User: The target is a bacterial N-acetyltransferase.

Target sequence: MSEHVLKHNQKENKYEFHIDGHIAYITYDNQDGVLHLTHTIVPDALAGKGLAKKLTIAVMNEIELQGLKVQPQCSYIVAFMEKNPEYQHLQG

Starting nanobody: QLQLVESGGGLVQAGGSMRLSCAASRNTGNFLFGWHRQAPGKQRELVAKIYGISITMADSVKGRFTISRDNTKNTVYLQMNSLKVEDTAVYYCAALDKYYYVAYWGQGTQVTVSS

Reply: Every structure here is a prediction, and every binding outcome is inferred from those structures rather than measured.

User: With each chain numbered sequentially, what happens when the binder has valine in place of Ala94 and isoleucine in place of Tyr100, both in CDR3?

Reply: The pair is predicted to be very harmful, so the starting design remains the baseline. Ala94 only grazes the target's Leu65, while Tyr100 lies against Glu3 and Val5 in the target's N-terminal loop. The variant has no reliable bound pose. Isoleucine may be a poor substitute for a broad ring, but this step cannot separate the two mutations.

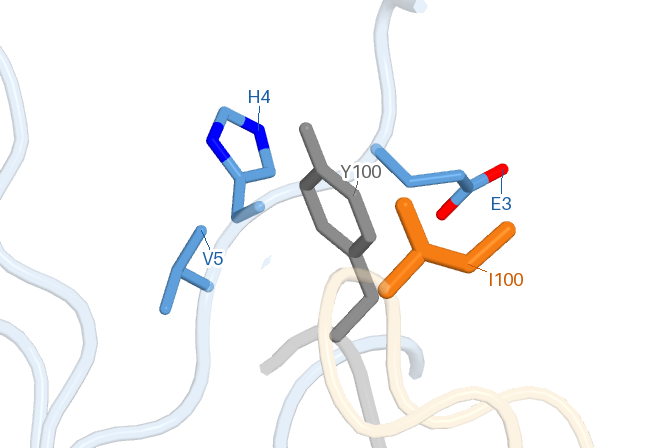
Isoleucine in place of binder Tyr100 near target Glu3, His4 and Val5, with the old side chain gray, the new one orange and target residues blue. The close-ups each come from a single predicted structure, whose polar contacts are dashed; a bond that most other predictions lack is treated as absent in the text.

User: What about phenylalanine in place of Ala95?

Reply: That is predicted to diminish binding sharply. This CDR3 alanine sits just within reach of the target's Leu65, and with phenylalanine the nanobody cannot be placed with confidence. The position probably lacks room for a large side chain.

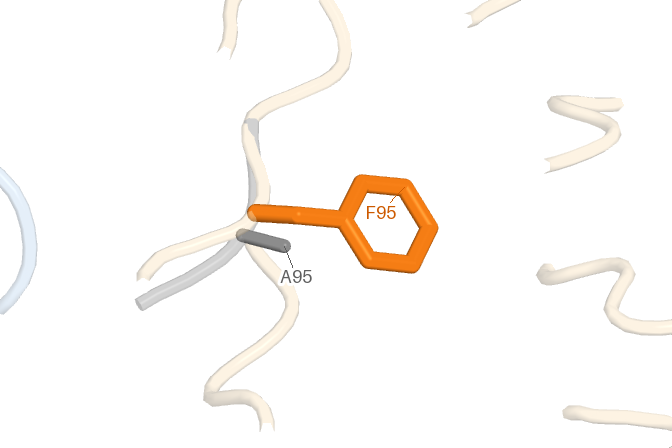
Phenylalanine in place of the binder's Ala95.

User: And leucine in place of Lys49, with arginine in place of Tyr101?

Reply: Together they are predicted to be very harmful. Lys49, in CDR2, rests against the target's Gln66 and hydrogen bonds to its side chain and backbone. Tyr101, in CDR3, lies against the target's Leu6, Ala58 and Glu62, with a backbone hydrogen bond to Asn61. No dependable pose emerges for the variant. Leucine cannot make lysine's side-chain hydrogen bonds and arginine has no aromatic ring, so either loss could matter.

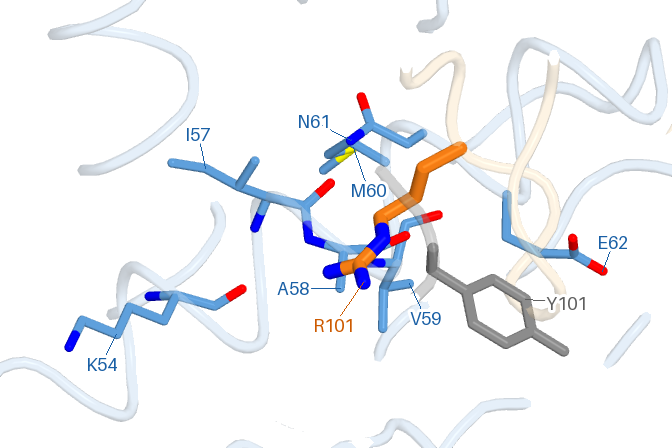
Arginine in place of binder Tyr101, laid onto the baseline's pose, with target residues including Ala58, Asn61 and Glu62.

User: How does the binder fare with lysine in place of Leu96 and histidine in place of Tyr99?

Reply: Predicted binding is greatly diminished. In the baseline's CDR3, Leu96 nestles against Asn61 and Leu65 on a target helix, and Tyr99 meets the target's Val5. The variant's placement is uncertain. A charge beside the target's nonpolar Leu65 is a plausible cost, though the histidine may contribute.

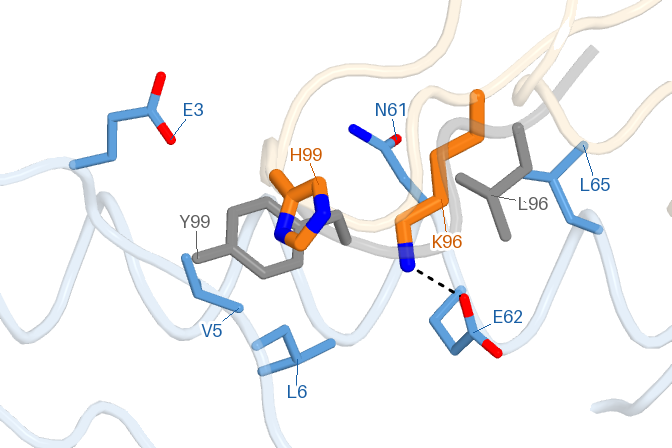
Lysine in place of binder Leu96 and histidine in place of Tyr99, with target residues including Val5, Asn61 and Leu65.

User: What about glutamine in place of Tyr100 and methionine in place of Tyr101?

Reply: This step is predicted to be very harmful. Between them, these tyrosines span the target's N-terminal loop and the helix bearing Ala58 and Glu62. Their replacements yield no trustworthy pose. Flexible chains may cover that surface less well than rigid rings, although neither mutation is tested alone.

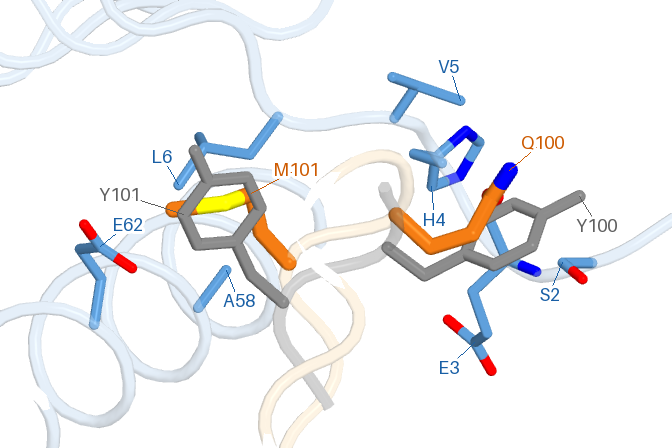
Glutamine in place of binder Tyr100 and methionine in place of Tyr101, with target Ser2 through Leu6, Ala58 and Glu62.

User: Suppose the binder has aspartate in place of Leu32 and threonine in place of Tyr99.

Reply: The combination is predicted to diminish binding severely, and the baseline is still the starting design. Leu32, in CDR1, makes a hydrophobic contact with the target's Leu65, as Tyr99 does with the target's Val5. The new contacts cannot be read reliably. Burying aspartate against a leucine would be costly, but the threonine's share is unknown.

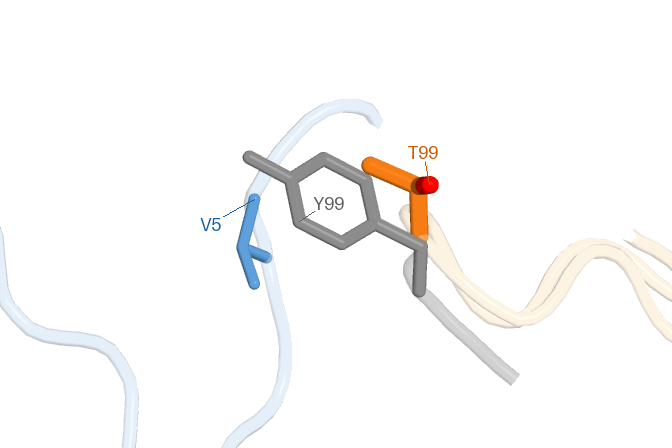
Threonine in place of binder Tyr99, with target Val5.

User: What does aspartate in place of Tyr51 do?

Reply: It is predicted to boost binding greatly, and this variant becomes the baseline. Neither residue at this CDR2 position keeps a steady contact with the target. Elsewhere, binder Lys98 loses its salt bridge to target Glu62, and binder Tyr99 stops resting on target Val5. These changes do not explain the gain, which may come indirectly through the shape or charge of CDR2.

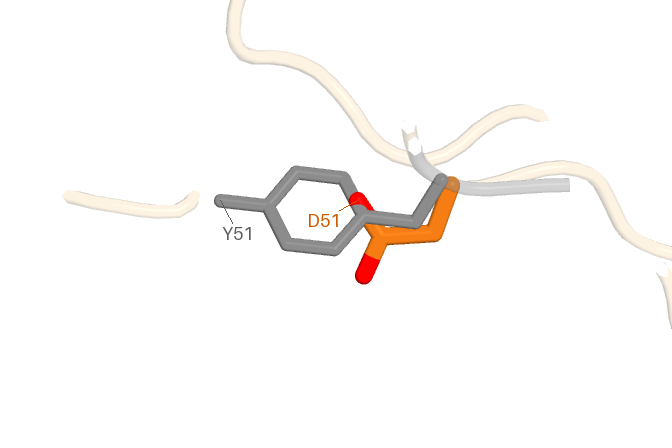
Aspartate in place of the binder's Tyr51.

User: With Asp51 carried forward, what about tryptophan in place of Ala94 and valine in place of Tyr100?

Reply: These mutations are predicted to be very harmful. In this baseline Ala94 brushes the target's Leu65, and Tyr100 covers the target's Glu3, His4 and Val5. The variant has no convincing bound arrangement. Tryptophan may crowd the base of CDR3, valine may be too short to cover the target loop, or both.

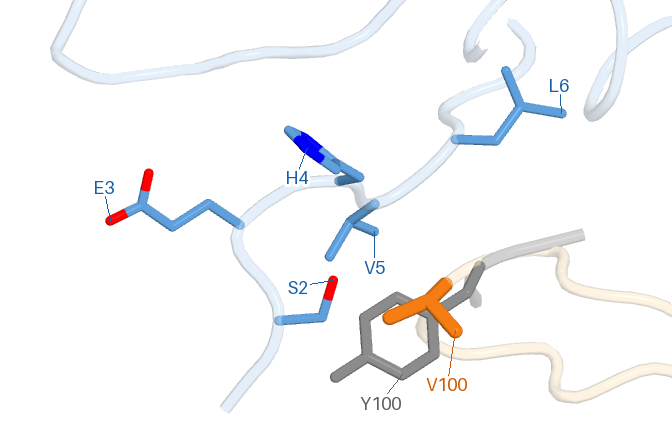
Valine in place of binder Tyr100, with target Ser2 through Leu6.

User: And isoleucine in place of Tyr100 on its own?

Reply: Even alone, it is predicted to diminish binding sharply. Where tyrosine lies firmly against the target's Glu3, His4 and Val5, isoleucine only skims Ser2, His4, Val5 and Leu6. A backbone hydrogen bond that this baseline has between binder Tyr99 and target Leu6 also disappears. Binder Tyr99 and Val102 gain contacts with target Val5 and Met1, respectively, without making up the difference. The ring seems both to cover the loop and to help align the neighboring backbone.

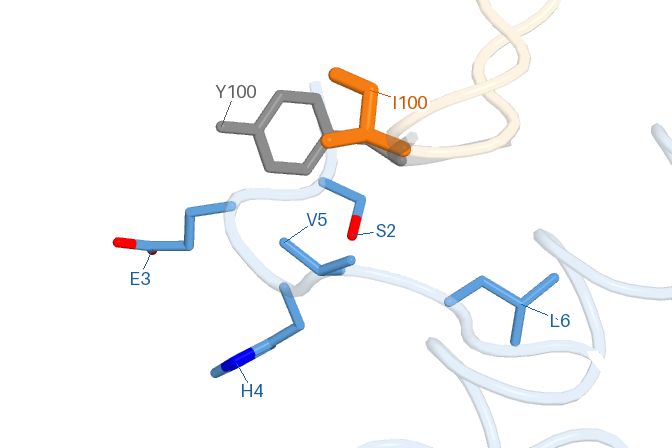
Isoleucine in place of binder Tyr100, with target Ser2 through Leu6.

User: How about valine in place of Leu32?

Reply: Conservative as it looks, the mutation is predicted to be very harmful. Leucine reaches the target's Leu65, whereas the valine variant cannot be positioned reliably. Valine is also hydrophobic but is one carbon shorter, which suggests that reach matters here.

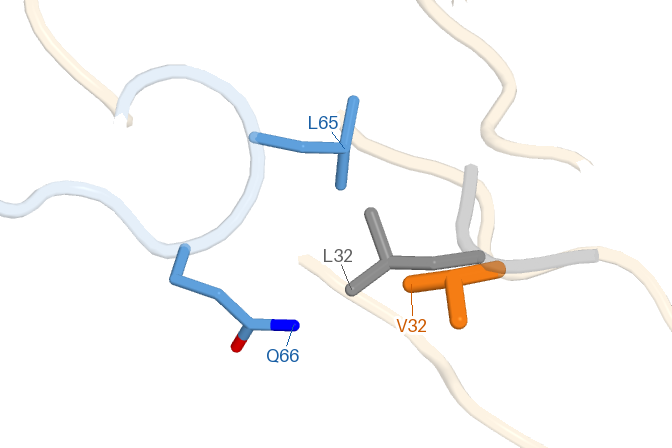
Valine in place of binder Leu32, with target Leu65 and Gln66.

User: What comes of aspartate in place of Ile53 and proline in place of Ile55?

Reply: This pair is predicted to be helpful, and both join Asp51 in the baseline. Neither CDR2 position touches the target consistently, before or after, but binder Leu32 gains a contact with target Gln66. Proline may stiffen the loop, and aspartate may suit the solvent better than isoleucine. Those are inferences, and neither mutation can take the credit alone.

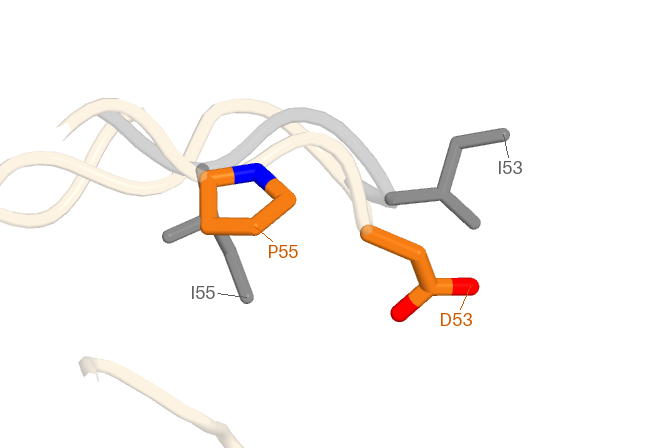
Aspartate in place of binder Ile53 and proline in place of Ile55.

User: On that baseline, what about histidine in place of Leu96 and leucine in place of Tyr100?

Reply: The step is predicted to diminish binding greatly. It replaces both the leucine lying against the target's Asn61 and Leu65 and the ring covering the target's Glu3, His4 and Val5, leaving no dependable pose. That fits the earlier result for isoleucine at binder position 100, although the more polar histidine could also suit the helix poorly.

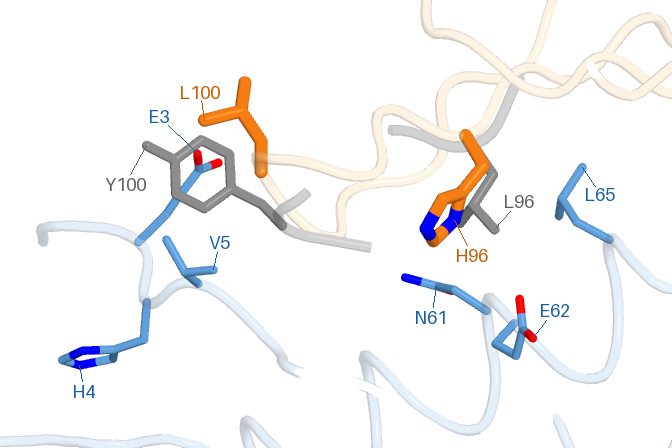
Histidine in place of binder Leu96 and leucine in place of Tyr100, laid onto the baseline's pose, with target Glu3 through Val5, Asn61, Glu62 and Leu65.

User: And glycine in place of Ala94, with aspartate in place of Leu96?

Reply: They are predicted to be very harmful together. Both original residues meet the target's Leu65, Ala94 only faintly, and the variant's contacts are uncertain. Aspartate would trade a hydrophobic contact for a negative charge near the target's Glu62, while glycine could loosen the base of CDR3. Their effects cannot be told apart.

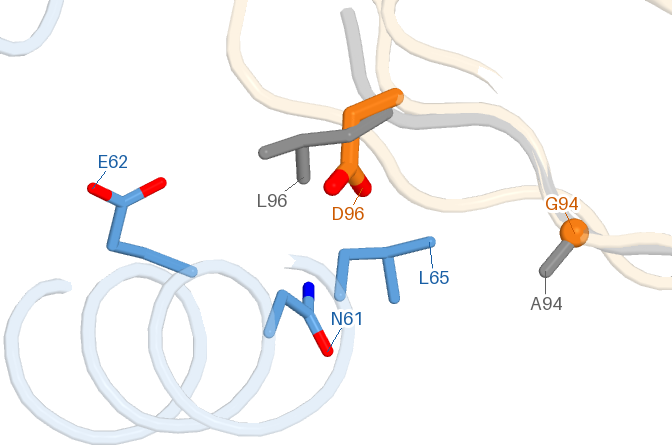
Glycine in place of binder Ala94 and aspartate in place of Leu96, laid onto the baseline's pose, with target Asn61, Glu62 and Leu65.

User: What does valine in place of Leu32 do with Asp53 and Pro55 present?

Reply: Here too it is predicted to diminish binding sharply. Leucine sits snugly against the target's Leu65 and Gln66, and valine scarcely reaches either. This supports the idea that the position needs length as well as hydrophobicity.

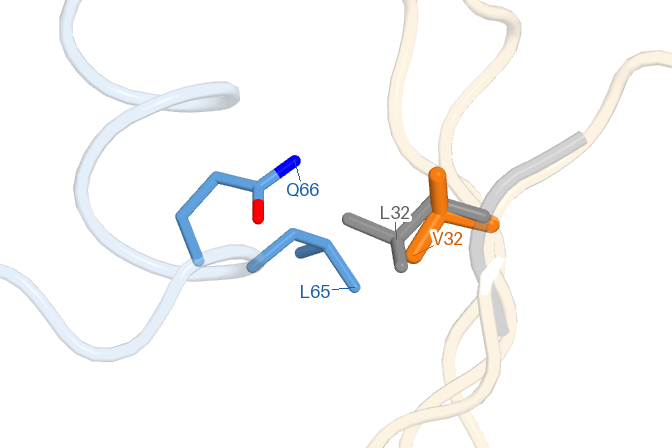
Valine in place of binder Leu32, beside target Leu65 and Gln66.

User: How about methionine in place of Ala95?

Reply: Methionine is predicted to be very harmful. Like alanine, it makes only glancing contact with the target's Leu65, and binder Leu96 even gains a contact with target Glu62, so the contacts do not explain the result. Since phenylalanine also fares badly, extra bulk here may disturb the nanobody's own packing.

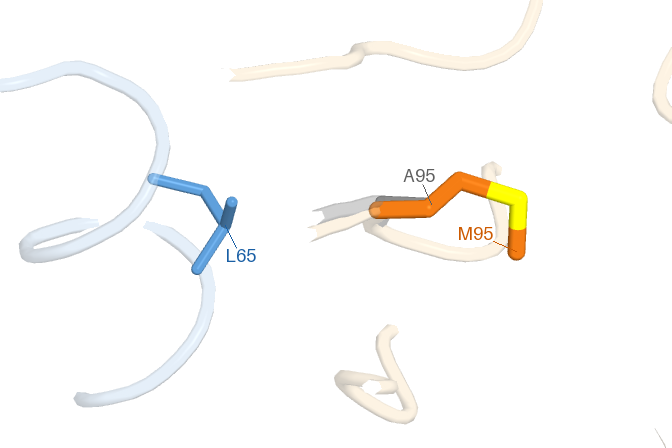
Methionine in place of binder Ala95, with target Leu65.

User: And alanine in place of Tyr99?

Reply: That is predicted to be harmless, leaving binding about the same, and the baseline keeps its tyrosine. Alanine gives up the contact with the target's Val5 but retains the backbone-to-backbone hydrogen bond with the target's Leu6. The main chain therefore seems to matter more than the ring at this position.

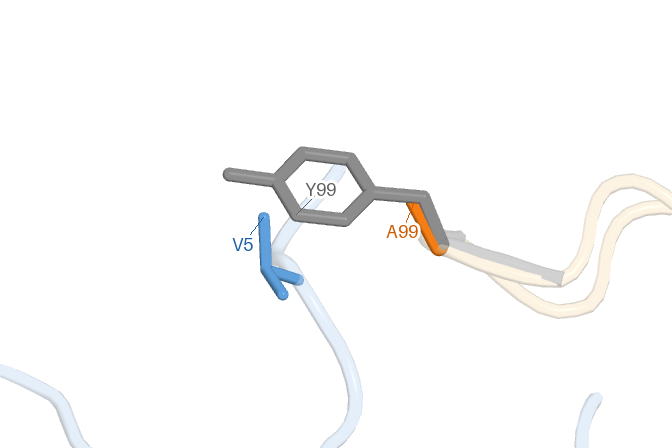
Alanine in place of binder Tyr99, with target Val5.

User: Which design ranks highest overall?

Reply: It is the one with aspartate in place of Tyr51, aspartate in place of Ile53 and proline in place of Ile55. Together these are predicted to boost binding greatly over the start, and the interface is modelled with confidence.

Final nanobody: QLQLVESGGGLVQAGGSMRLSCAASRNTGNFLFGWHRQAPGKQRELVAKIDGDSPTMADSVKGRFTISRDNTKNTVYLQMNSLKVEDTAVYYCAALDKYYYVAYWGQGTQVTVSS

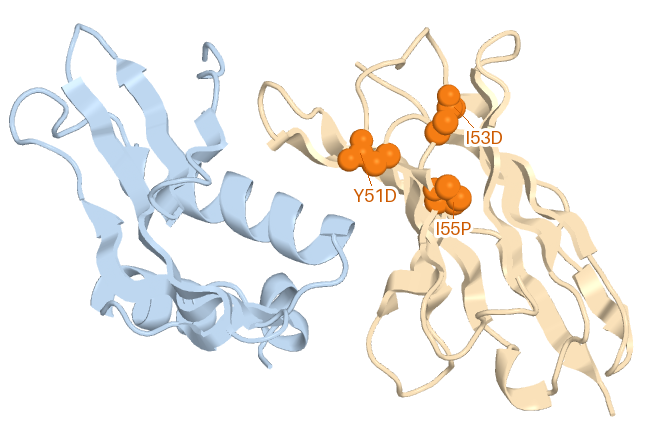
The whole final complex, with the target pale blue, the binder pale orange and the side chains that differ from the start as orange spheres.

User: What does this target want from a binder?

Reply: The predictions favor a binder that covers both the target helix from Ala58 to Gln66 and the target's N-terminal loop. The clearest evidence, from single mutations, is for a hydrophobic side chain with leucine's reach at binder position 32, against target Leu65 and Gln66, and for tyrosine's ring at binder position 100, across target Glu3, His4 and Val5. Binder position 95 is best kept small, while position 99 offers its backbone to target Leu6 and tolerates alanine.

The predictions also favor keeping the binder's hydrophobic Leu96, aromatic Tyr101, hydrogen-bonding Lys49 and small Ala94, though these change only in paired mutations. Other modelled contacts go untested: binder Arg44 forms a salt bridge with target Glu64, which binder His36 and Trp105 also touch, and binder Gln43, Leu46 and Ala103 meet target His89, Gly67 and Asn61, respectively.

In CDR2, away from steady contact, the predictions favor Asp51 and the pairing of Asp53 with Pro55. They argue against shortening Leu32, enlarging Ala95 or swapping Tyr100 for an aliphatic residue and, less certainly, against putting charged side chains beside the target's Leu65.